Substitutions in a minibinder against an Aspergillus STI1/HOP DP domain-containing protein

Target, an Aspergillus STI1/HOP DP domain-containing protein (possibly one domain of it): MTDANTIQTLDTRVGELLAAIESHPMMTGPQPHPTGFYIHDFIRNTHTKLRSLDAQKLQAADPATVKEFQDIRGRNMLAEQLIEGNGPMAQMMLMMGGGPLDFGDTIKQKAREVNAV

Starting binder, a 67-residue minibinder: MKLSRREREREKRRIRRIMRKAVRAFARQQGFDPDAVARSFLNEDEPPEAYPQYMDYMLEKYLKARQ

Folding the sequences together gives this model.
């Protein structure tokens, strides 16, 4: 089902997304945004899980490994929704007083590319 | 805000419960395991390192919204 090329493409795209977030003024500026750091750490934690997957078991459709990969996909989709700023999770954050956080078009596009794999 | 440490922790637990419900609903809608996604996002398995700072930020905003 999922092959090694797909995993490597995903690994590369998540790495590019993390680099773009790390360069954004919300991380490098004089007033770092705590939500930006949280989302970055969440994505980085997920990237580590992806790199720890047993690719041979995943290609063999081992049920536990498949579930682990699906969980990784769910985490990346949640991250994208938060980055986009216009889904149900983003609306919940605004209603709780969290305020808008604009990642910008570059980061949003890279998040979409992660989940297009 | 003049909340005791116990009161701050209680409010943080309330905020986490609201977030957990929303994350679970999102995961379910997308066809993923709601418990796995929510546990991961809310620091129950491998919390992001910025989680304490994020929770302090959310508590501050929540308390201001109540005023």
């Amino acid at each position: 089902m999922t092959d090694a090329n797909t995993i490597q493409t995903l690994d590369t795209r998540v790495g590019e997304l993390l680099a773009a977030i790390e360069s954004h003024p919300m991380m490098t500026g004089p007033q770092p945004h705590p939500t930006g750091f949280y989302i970055h750490d969440f994505i980085r934690n997920t990237h580590t899980k992806l790199r720890s997957l047993d690719a041979q078991k995943l290609q063999a459709a081992d049920p536990a490994t498949v579930k682990e990969f699906q969980d990784i996909r769910g985490r990346n989709m949640l991250a994208e929704q938060l980055i986009e700023g216009n889904g149900p999770m983003a609306q919940m954050m605004l209603m709780m007083g969290g305020g808008p956080l604009d990642f910008g078009d570059t980061i949003k596009q890279k998040a979409r590319e992660v989940n297009a794999v | 805000m003049k909340l005791s440490r116990r009161e701050r922790e209680r409010e943080k637990r309330r905020i986490r419960r609201i977030m957990r419900k929303a994350v679970r609903a999102f995961a379910r809608q997308q066809g993923f395991d709601p418990d796995a996604v929510a546990r991961s996002f809310l620091n129950e398995d491998e919390p992001p390192e910025a989680y304490p700072q994020y929770m302090d930020y959310m508590l501050e905003k929540y308390l201001k919204a109540r005023q």

The target site was mostly helical. It included a methionine-rich nonpolar surface (Met77, Leu78, Met89, Met92, Met93, Met96), a stretch of ring-bearing residues (His33, Pro34, Phe37, Tyr38, Phe42) and several charged side chains (Asp41, Lys49, Lys67, Asp71, Arg75). All structures and binding outcomes were predictions from a modelled interface, not measurements. Each mutant was made from, and compared with, the best design up to that point, termed the parent.

The first mutant carried phenylalanine in place of Tyr54, in binder helix 3. The starting design had no reliable placement on the target, so the tyrosine's contacts were unknown. The mutant was predicted to perform better and became the parent. Phe54 lay against target Thr35, Tyr38 and Met93, where a ring without a hydroxyl was probably easier to bury.

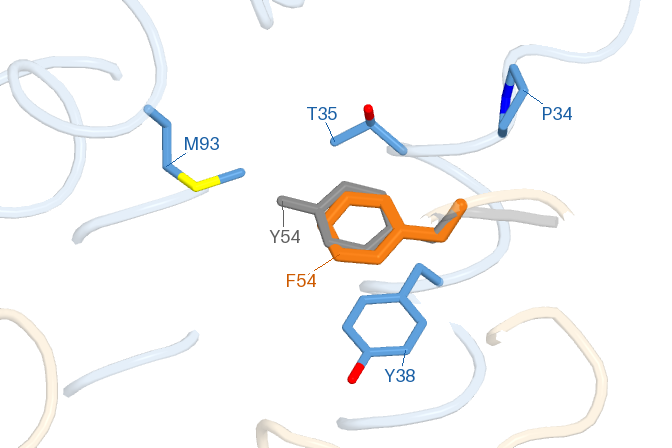
Phenylalanine (orange) in place of binder Tyr54 (gray), with target Pro34, Thr35, Tyr38 and Met93 (blue). Throughout, dashed lines are the polar contacts of just the one model drawn; the text follows the consensus of the predictions, so the two can differ.

Arginine was put in place of Tyr57, a helix 3 residue that rested on target His33 and Pro34 and hydrogen-bonded to His33 and the Gly98 backbone. This mutant lost much of its predicted affinity and could not be placed with confidence. A flexible, charged chain presumably could not reproduce the fit of the flat phenol ring.

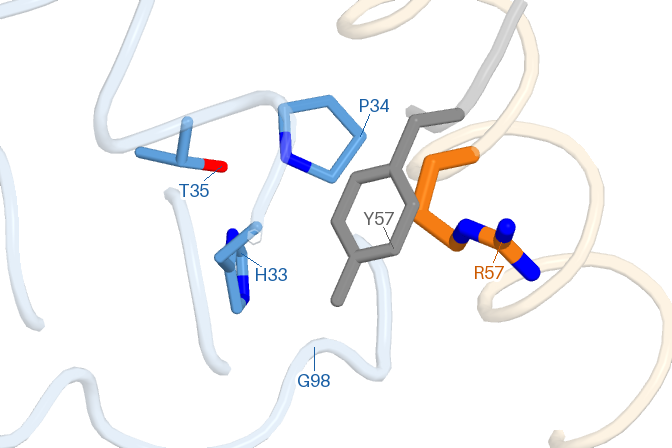
Arginine in place of binder Tyr57, with target His33, Pro34 and Gly98.

Phenylalanine in place of Tyr57 was combined with valine in place of Lys61, which lay further along helix 3 against target loop residues Gly97 and Gly98. With this pair, the binder was expected to grip the target far worse. No dependable binding mode emerged. Losing the tyrosine's hydrogen bonds, the lysine's reach or both could have been responsible.

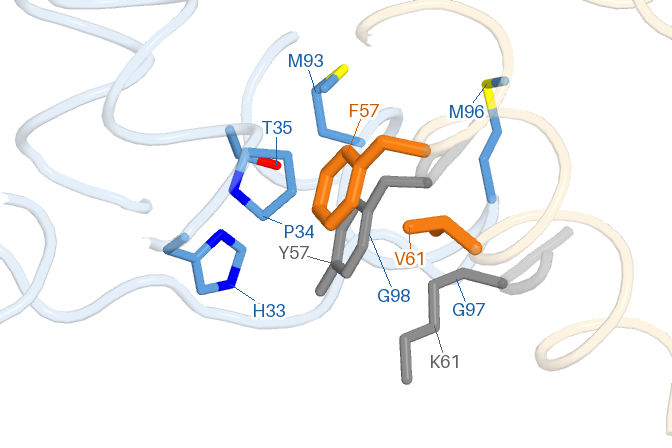
Phenylalanine and valine in place of binder Tyr57 and Lys61, overlaid on the parent's pose, with target His33, Pro34, Gly97 and Gly98.

Methionine was tested in place of Phe32, a binder loop residue covering target Gln70, Arg73, Gly74 and Met77. The substitution was predicted to weaken binding. Met32 reached only Gly74, and binder Ala22 and Phe26 parted from target Met89. Glycine leaves a shallow hollow on a helix, which a broad ring probably covered better than a slender chain.

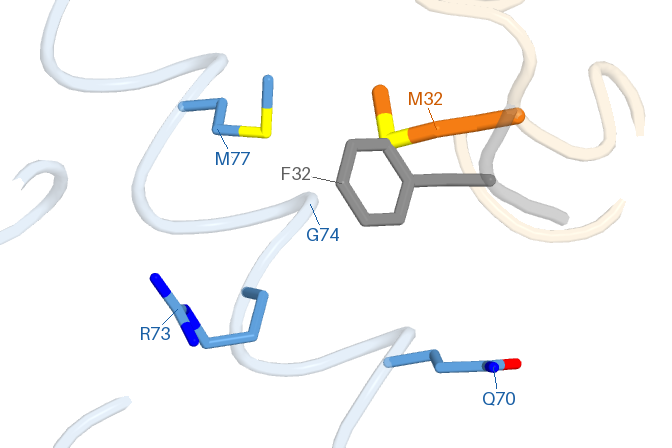
Methionine in place of binder Phe32, with target Gln70, Arg73, Gly74 and Met77.

Another mutant had leucine in place of Tyr57, the binder's link to target His33, Pro34 and Gly98. Introducing it sharply lowered the computed affinity and left the binder's position uncertain. Hydrophobicity alone thus seemed insufficient here, as leucine offered neither a ring nor a hydrogen-bonding group.

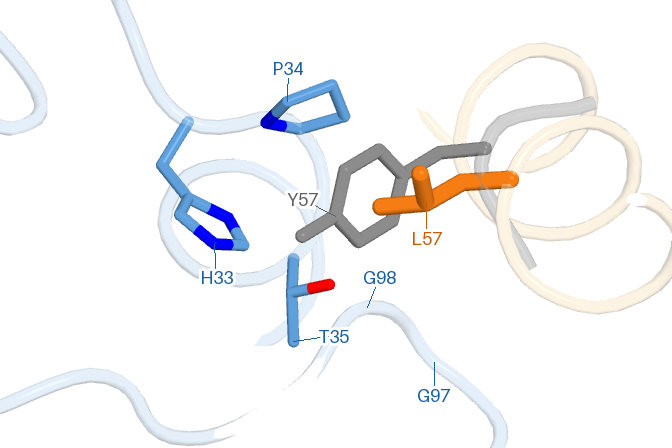
Leucine in place of binder Tyr57, with target His33, Pro34 and Gly98.

In binder helix 1, tyrosine was put in place of Phe26, which touched target Met77, Leu78, Gln81 and Met89. In the model, this appeared to compromise binding. Tyr26 gained a hydrogen bond to the Met77 backbone, but both it and binder Ala22 lost contact with Met89. The new bond may not have repaid the cost of accommodating a longer side chain.

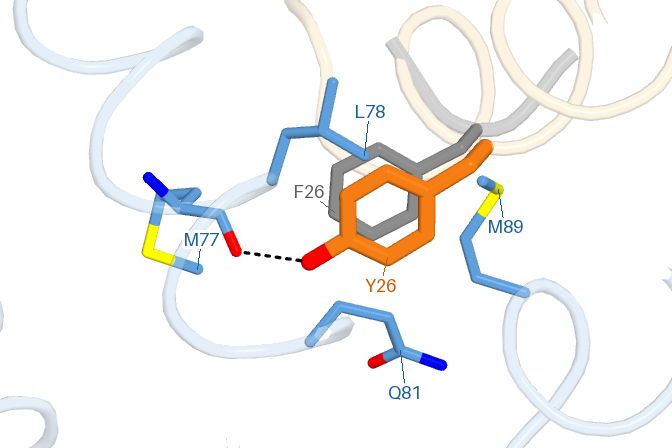
Tyrosine in place of binder Phe26, with target Met77, Leu78, Gln81 and Met89.

Alanine in place of Phe26 removed the ring from that same patch. This mutant was predicted to outperform the parent and was carried forward. Ala26 met target Met77 and Pro88, while binder Ala25 reached Pro88 and binder Phe41 reached Met89. Binder Ala22 left target Met89, and Tyr57 lost its bond to target Gly98. Together with the tyrosine result, this suggested that bulk at position 26 had kept neighbouring residues from settling onto the target.

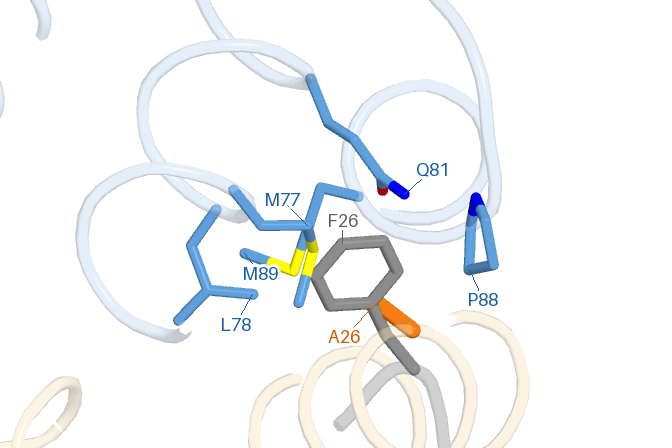
Alanine in place of binder Phe26, with target Met77, Pro88 and Met89.

Tyrosine in place of Val23, a helix 1 residue touching target Leu78 and Met89, was paired with asparagine in place of Tyr57, which still engaged target His33 and Pro34. The mutant suffered a large loss of predicted affinity and had no trustworthy pose. The earlier Tyr57 mutants made asparagine a plausible cause, although crowding at position 23 could not be excluded.

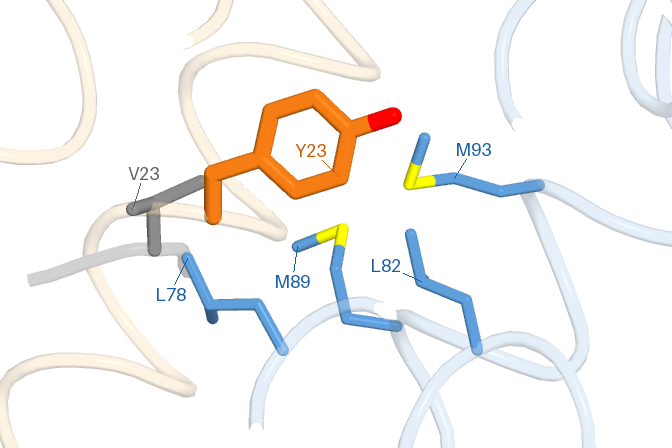
Tyrosine in place of binder Val23, with target Leu78, Leu82, Met89 and Met93.

Leucine was put in place of Phe41, in binder helix 2, whose ring sat among target Tyr38, Phe42, Leu78, Leu82 and Met89. With leucine, the modelled grip was far weaker. The backbone hydrogen bond to Tyr38 survived, but the side chain no longer reached Leu82 or Met89. Binder Pro48 picked up target Phe42, while binder Met19 lost target Met96. Leucine was probably too small to span this pocket.

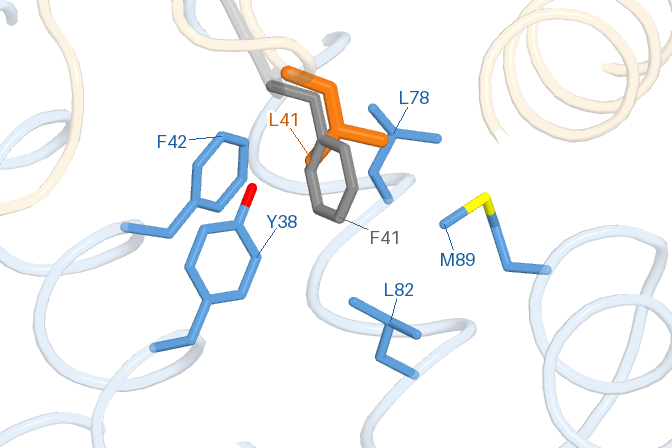
Leucine in place of binder Phe41, with target Tyr38, Phe42, Leu78, Leu82 and Met89.

Leucine was also tested in place of Phe32, which in this parent touched target Arg73, Gly74 and Met77. The substitution was predicted to weaken binding greatly. Leu32 kept only Gly74, and binder Met19, Ala26 and Asp33 lost their packing against target Met96, Met77 and Lys67, respectively. As with methionine, an aliphatic chain seemed a poor substitute for the flat ring.

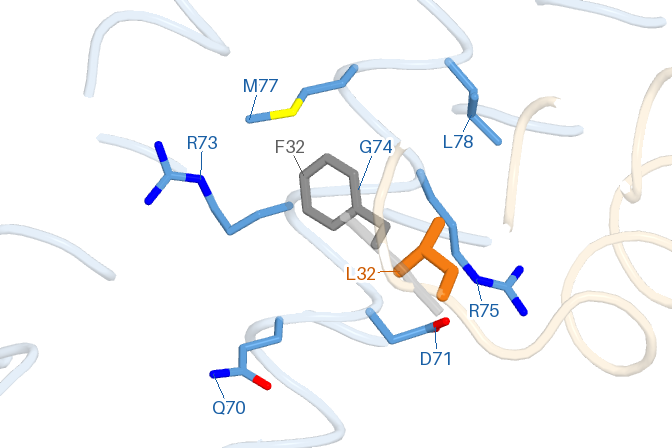
Leucine in place of binder Phe32, with target Arg73, Gly74 and Met77.

Lysine in place of Glu46 reversed the charge of a binder loop residue that formed a salt bridge with target Lys49. Introducing it left the computed affinity about the same, and the parent was retained. Lys46 found no steady partner. The bridge probably contributed little, as is common for ion pairs that compete with water.

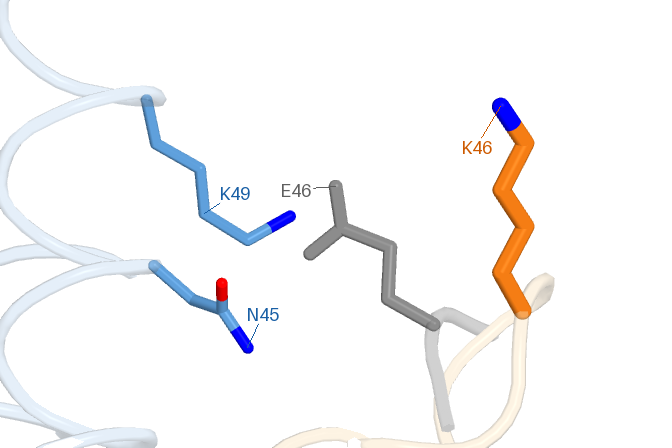
Lysine in place of binder Glu46, with target Asn45 and Lys49.

Serine was put in place of Ile15, a helix 1 residue resting on target Met96. By the calculation, this appeared to compromise binding severely. The binder adopted a different pose, with Ser15 beside target Pro34 and Phe37. The nonpolar contact with Met96 may have helped to set the binder's orientation.

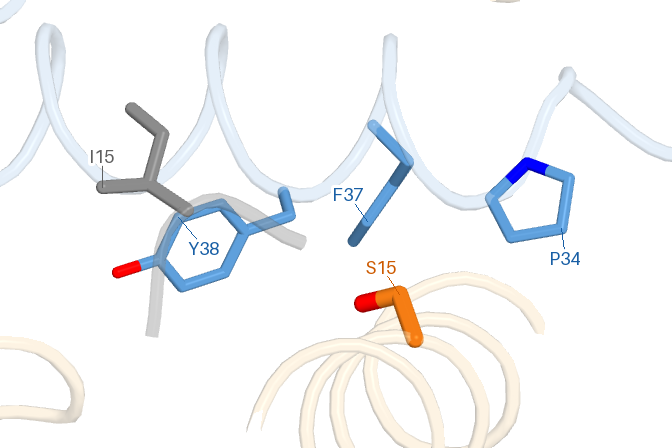
Serine in place of binder Ile15, with the parent overlaid on the new pose and target Pro34, Phe37 and Tyr38.

Methionine was tested in place of Gln30, which lay in helix 1 against target Met77. The mutant was predicted to perform far worse than the parent. Met30 still touched Met77, although binder Val37 lost target Leu78. These modest changes did not explain so large an effect.

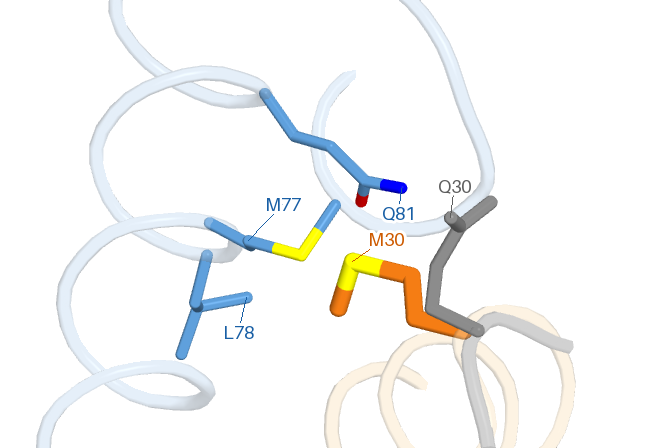
Methionine in place of binder Gln30, with target Met77, Leu78 and Gln81.

In binder helix 2, leucine was put in place of Val37, which touched target Gly74 and Leu78. This mutant gained predicted affinity and became the parent. Leu37 kept both contacts and added target Arg75, against which binder Ser40 ceased to pack. The slightly longer chain probably filled the space better, and leucine also suits a helix better than valine does.

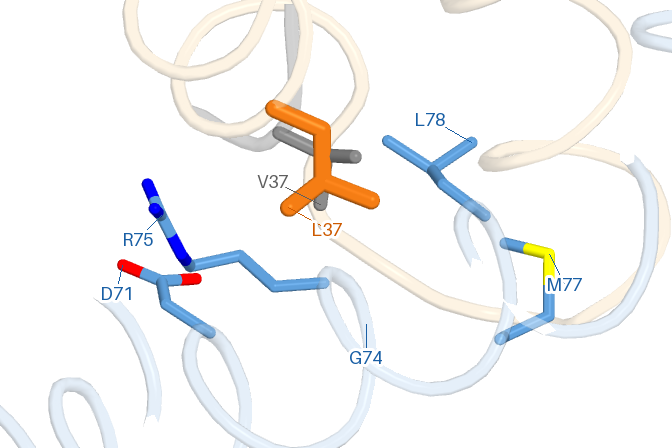
Leucine in place of binder Val37, with target Gly74, Arg75 and Leu78.

Two helix 3 substitutions came together: glutamine in place of Phe54, which touched target Thr35, Tyr38 and Met93, and leucine in place of Met58, which touched target Met93 and Met96. With both, the binder was expected to grip less well. Gln54 only grazed target Tyr38, Asp41 and Asn45, while Leu58 met Tyr38 and Met96. Among other shifts, binder Asp33 lost its salt bridge to target Lys67. Neither new residue covered Met93, a likely cost, but their effects could not be separated.

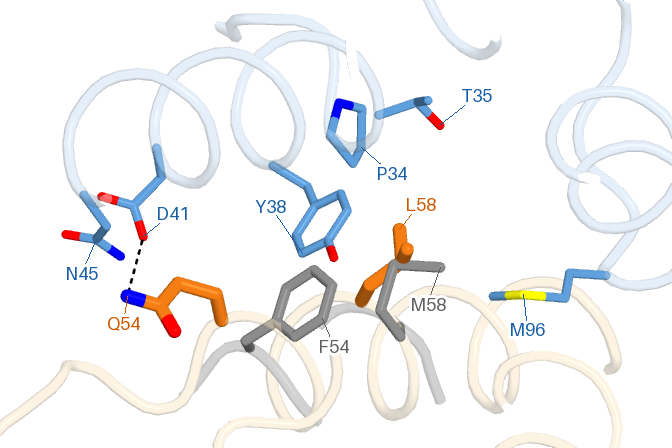
Glutamine and leucine in place of binder Phe54 and Met58, with the parent overlaid on the new pose and target Tyr38, Asp41, Asn45 and Met96.

Also in helix 3, glutamine in place of Ala50 was paired with glutamate in place of Lys61. The alanine had sat against target Phe37, Tyr38 and Asp41, and the lysine against target Gly97 and Gly98. The pair was predicted to weaken binding. Glu61 kept both glycines, but Gln50 kept only Phe37. Binder Tyr57 lost its hydrogen bond to target His33, and binder Asp33 its bridge to target Lys67. Crowding at position 50 was plausible, though the charge reversal may also have mattered.

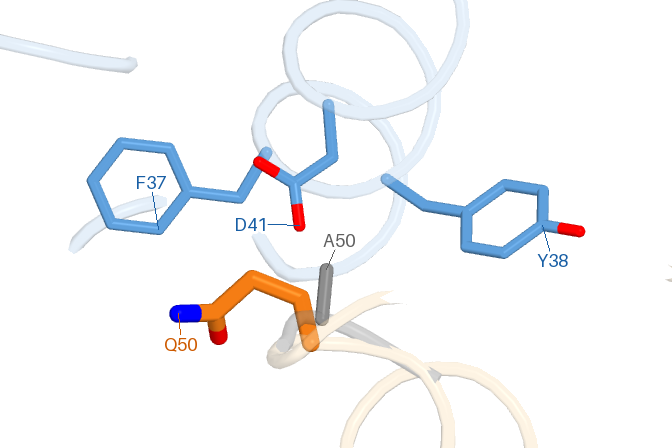
Glutamine in place of binder Ala50, with target Phe37, Tyr38 and Asp41.

Tryptophan was tested in place of Leu37, which lay against target Gly74, Arg75 and Leu78. Introducing it greatly lowered the predicted affinity. Trp37 hydrogen-bonded to the Gly74 backbone and exchanged Arg75 for Met77. Binder Ser40 and Asn43 gained contacts, but Val23, Ala26 and Phe32 lost target Leu78, Met77 and Arg73, respectively. The large indole probably pushed these neighbours away.

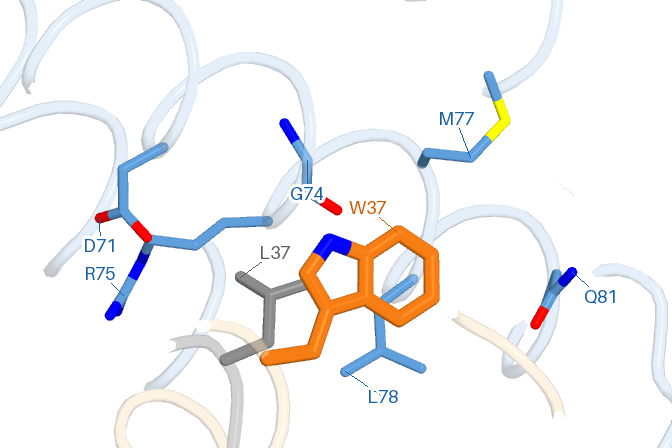
Tryptophan in place of binder Leu37, with target Gly74, Arg75, Met77 and Leu78.

Glutamate was put in place of Ser40, a helix 2 residue hydrogen-bonded to target Arg75. In the model, the substitution appeared neutral, and it was not kept. Glu40 formed a salt bridge with Arg75 but also approached the negative charge of target Asp71, while binder Leu37 lost Arg75. The gains and costs probably cancelled.

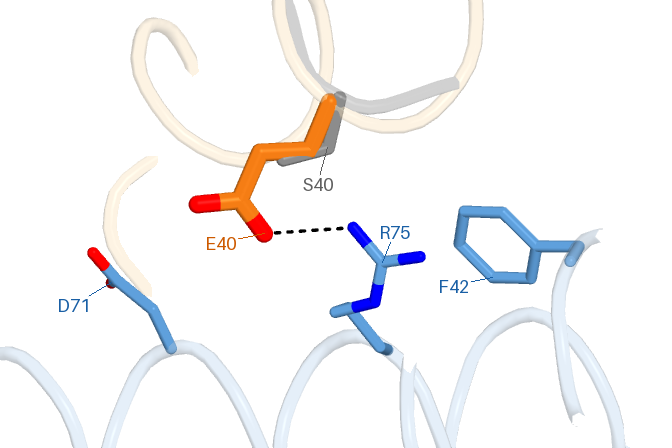
Glutamate in place of binder Ser40, with target Phe42, Asp71 and Arg75.

Serine in place of Pro48, a binder loop residue touching target Tyr38 and Asp41, was combined with methionine in place of Ala65, a helix 3 residue just brushing target Met96 and Gly97. This mutant was predicted to perform better than the parent, and both substitutions were kept. Ser48 hydrogen-bonded to Asp41, which lost its bond to the backbone of binder Glu49, and Met65 packed against Met96 and Gly97. Either the new polar bond or the added nonpolar contact could have supplied the gain.

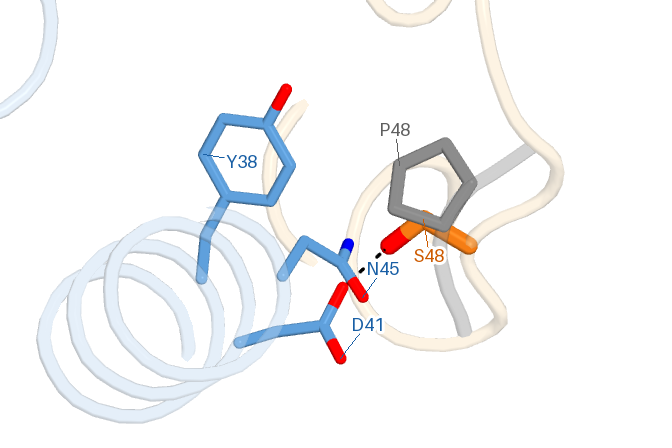
Serine in place of binder Pro48, with target Tyr38, Asp41 and Asn45.

That mutant was the best design overall. It differed from the start by carrying Ala26, Leu37, Ser48, Phe54 and Met65, was predicted to bind far better, and had a confidently modelled interface.

Final binder: MKLSRREREREKRRIRRIMRKAVRAAARQQGFDPDALARSFLNEDEPSEAYPQFMDYMLEKYLKMRQ

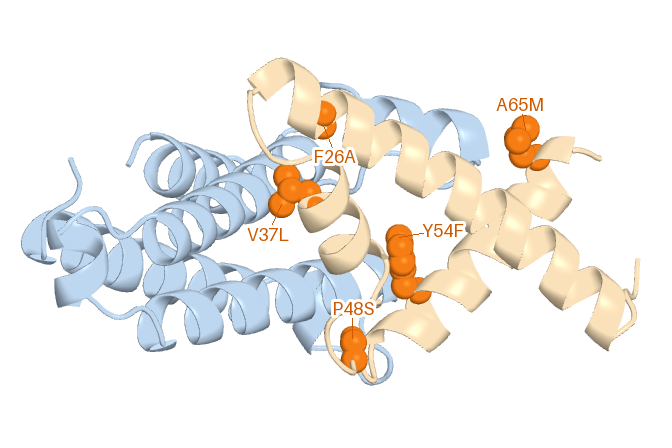
The final complex, with the target pale blue, the binder pale orange and side chains that differ from the start as orange spheres.

Taken together, the predictions favored aromatic side chains at four binder positions: Phe32 over target Gly74, Phe41 in the pocket between target Tyr38 and Met89, Phe54 against target Tyr38 and Met93, and Tyr57 at target His33 and Pro34. Every mutant lacking Tyr57 lost its reliable pose. The models also favored nonpolar cover for target Met96, supplied by binder Ile15 along with Met19, Met58 and Met65, although only Ile15 was tested alone.

Elsewhere, the predictions favored a close match in size: alanine at binder position 26, leucine over valine or tryptophan at 37, and possibly a small residue at 50. They also preferred glutamine to methionine at 30. Charge changes at 40 and 46 made little predicted difference. The changes to avoid were replacing the anchoring rings with aliphatic or polar chains, putting a small polar residue at 15, and adding bulk at 26 or 37, even where it brought a new hydrogen bond.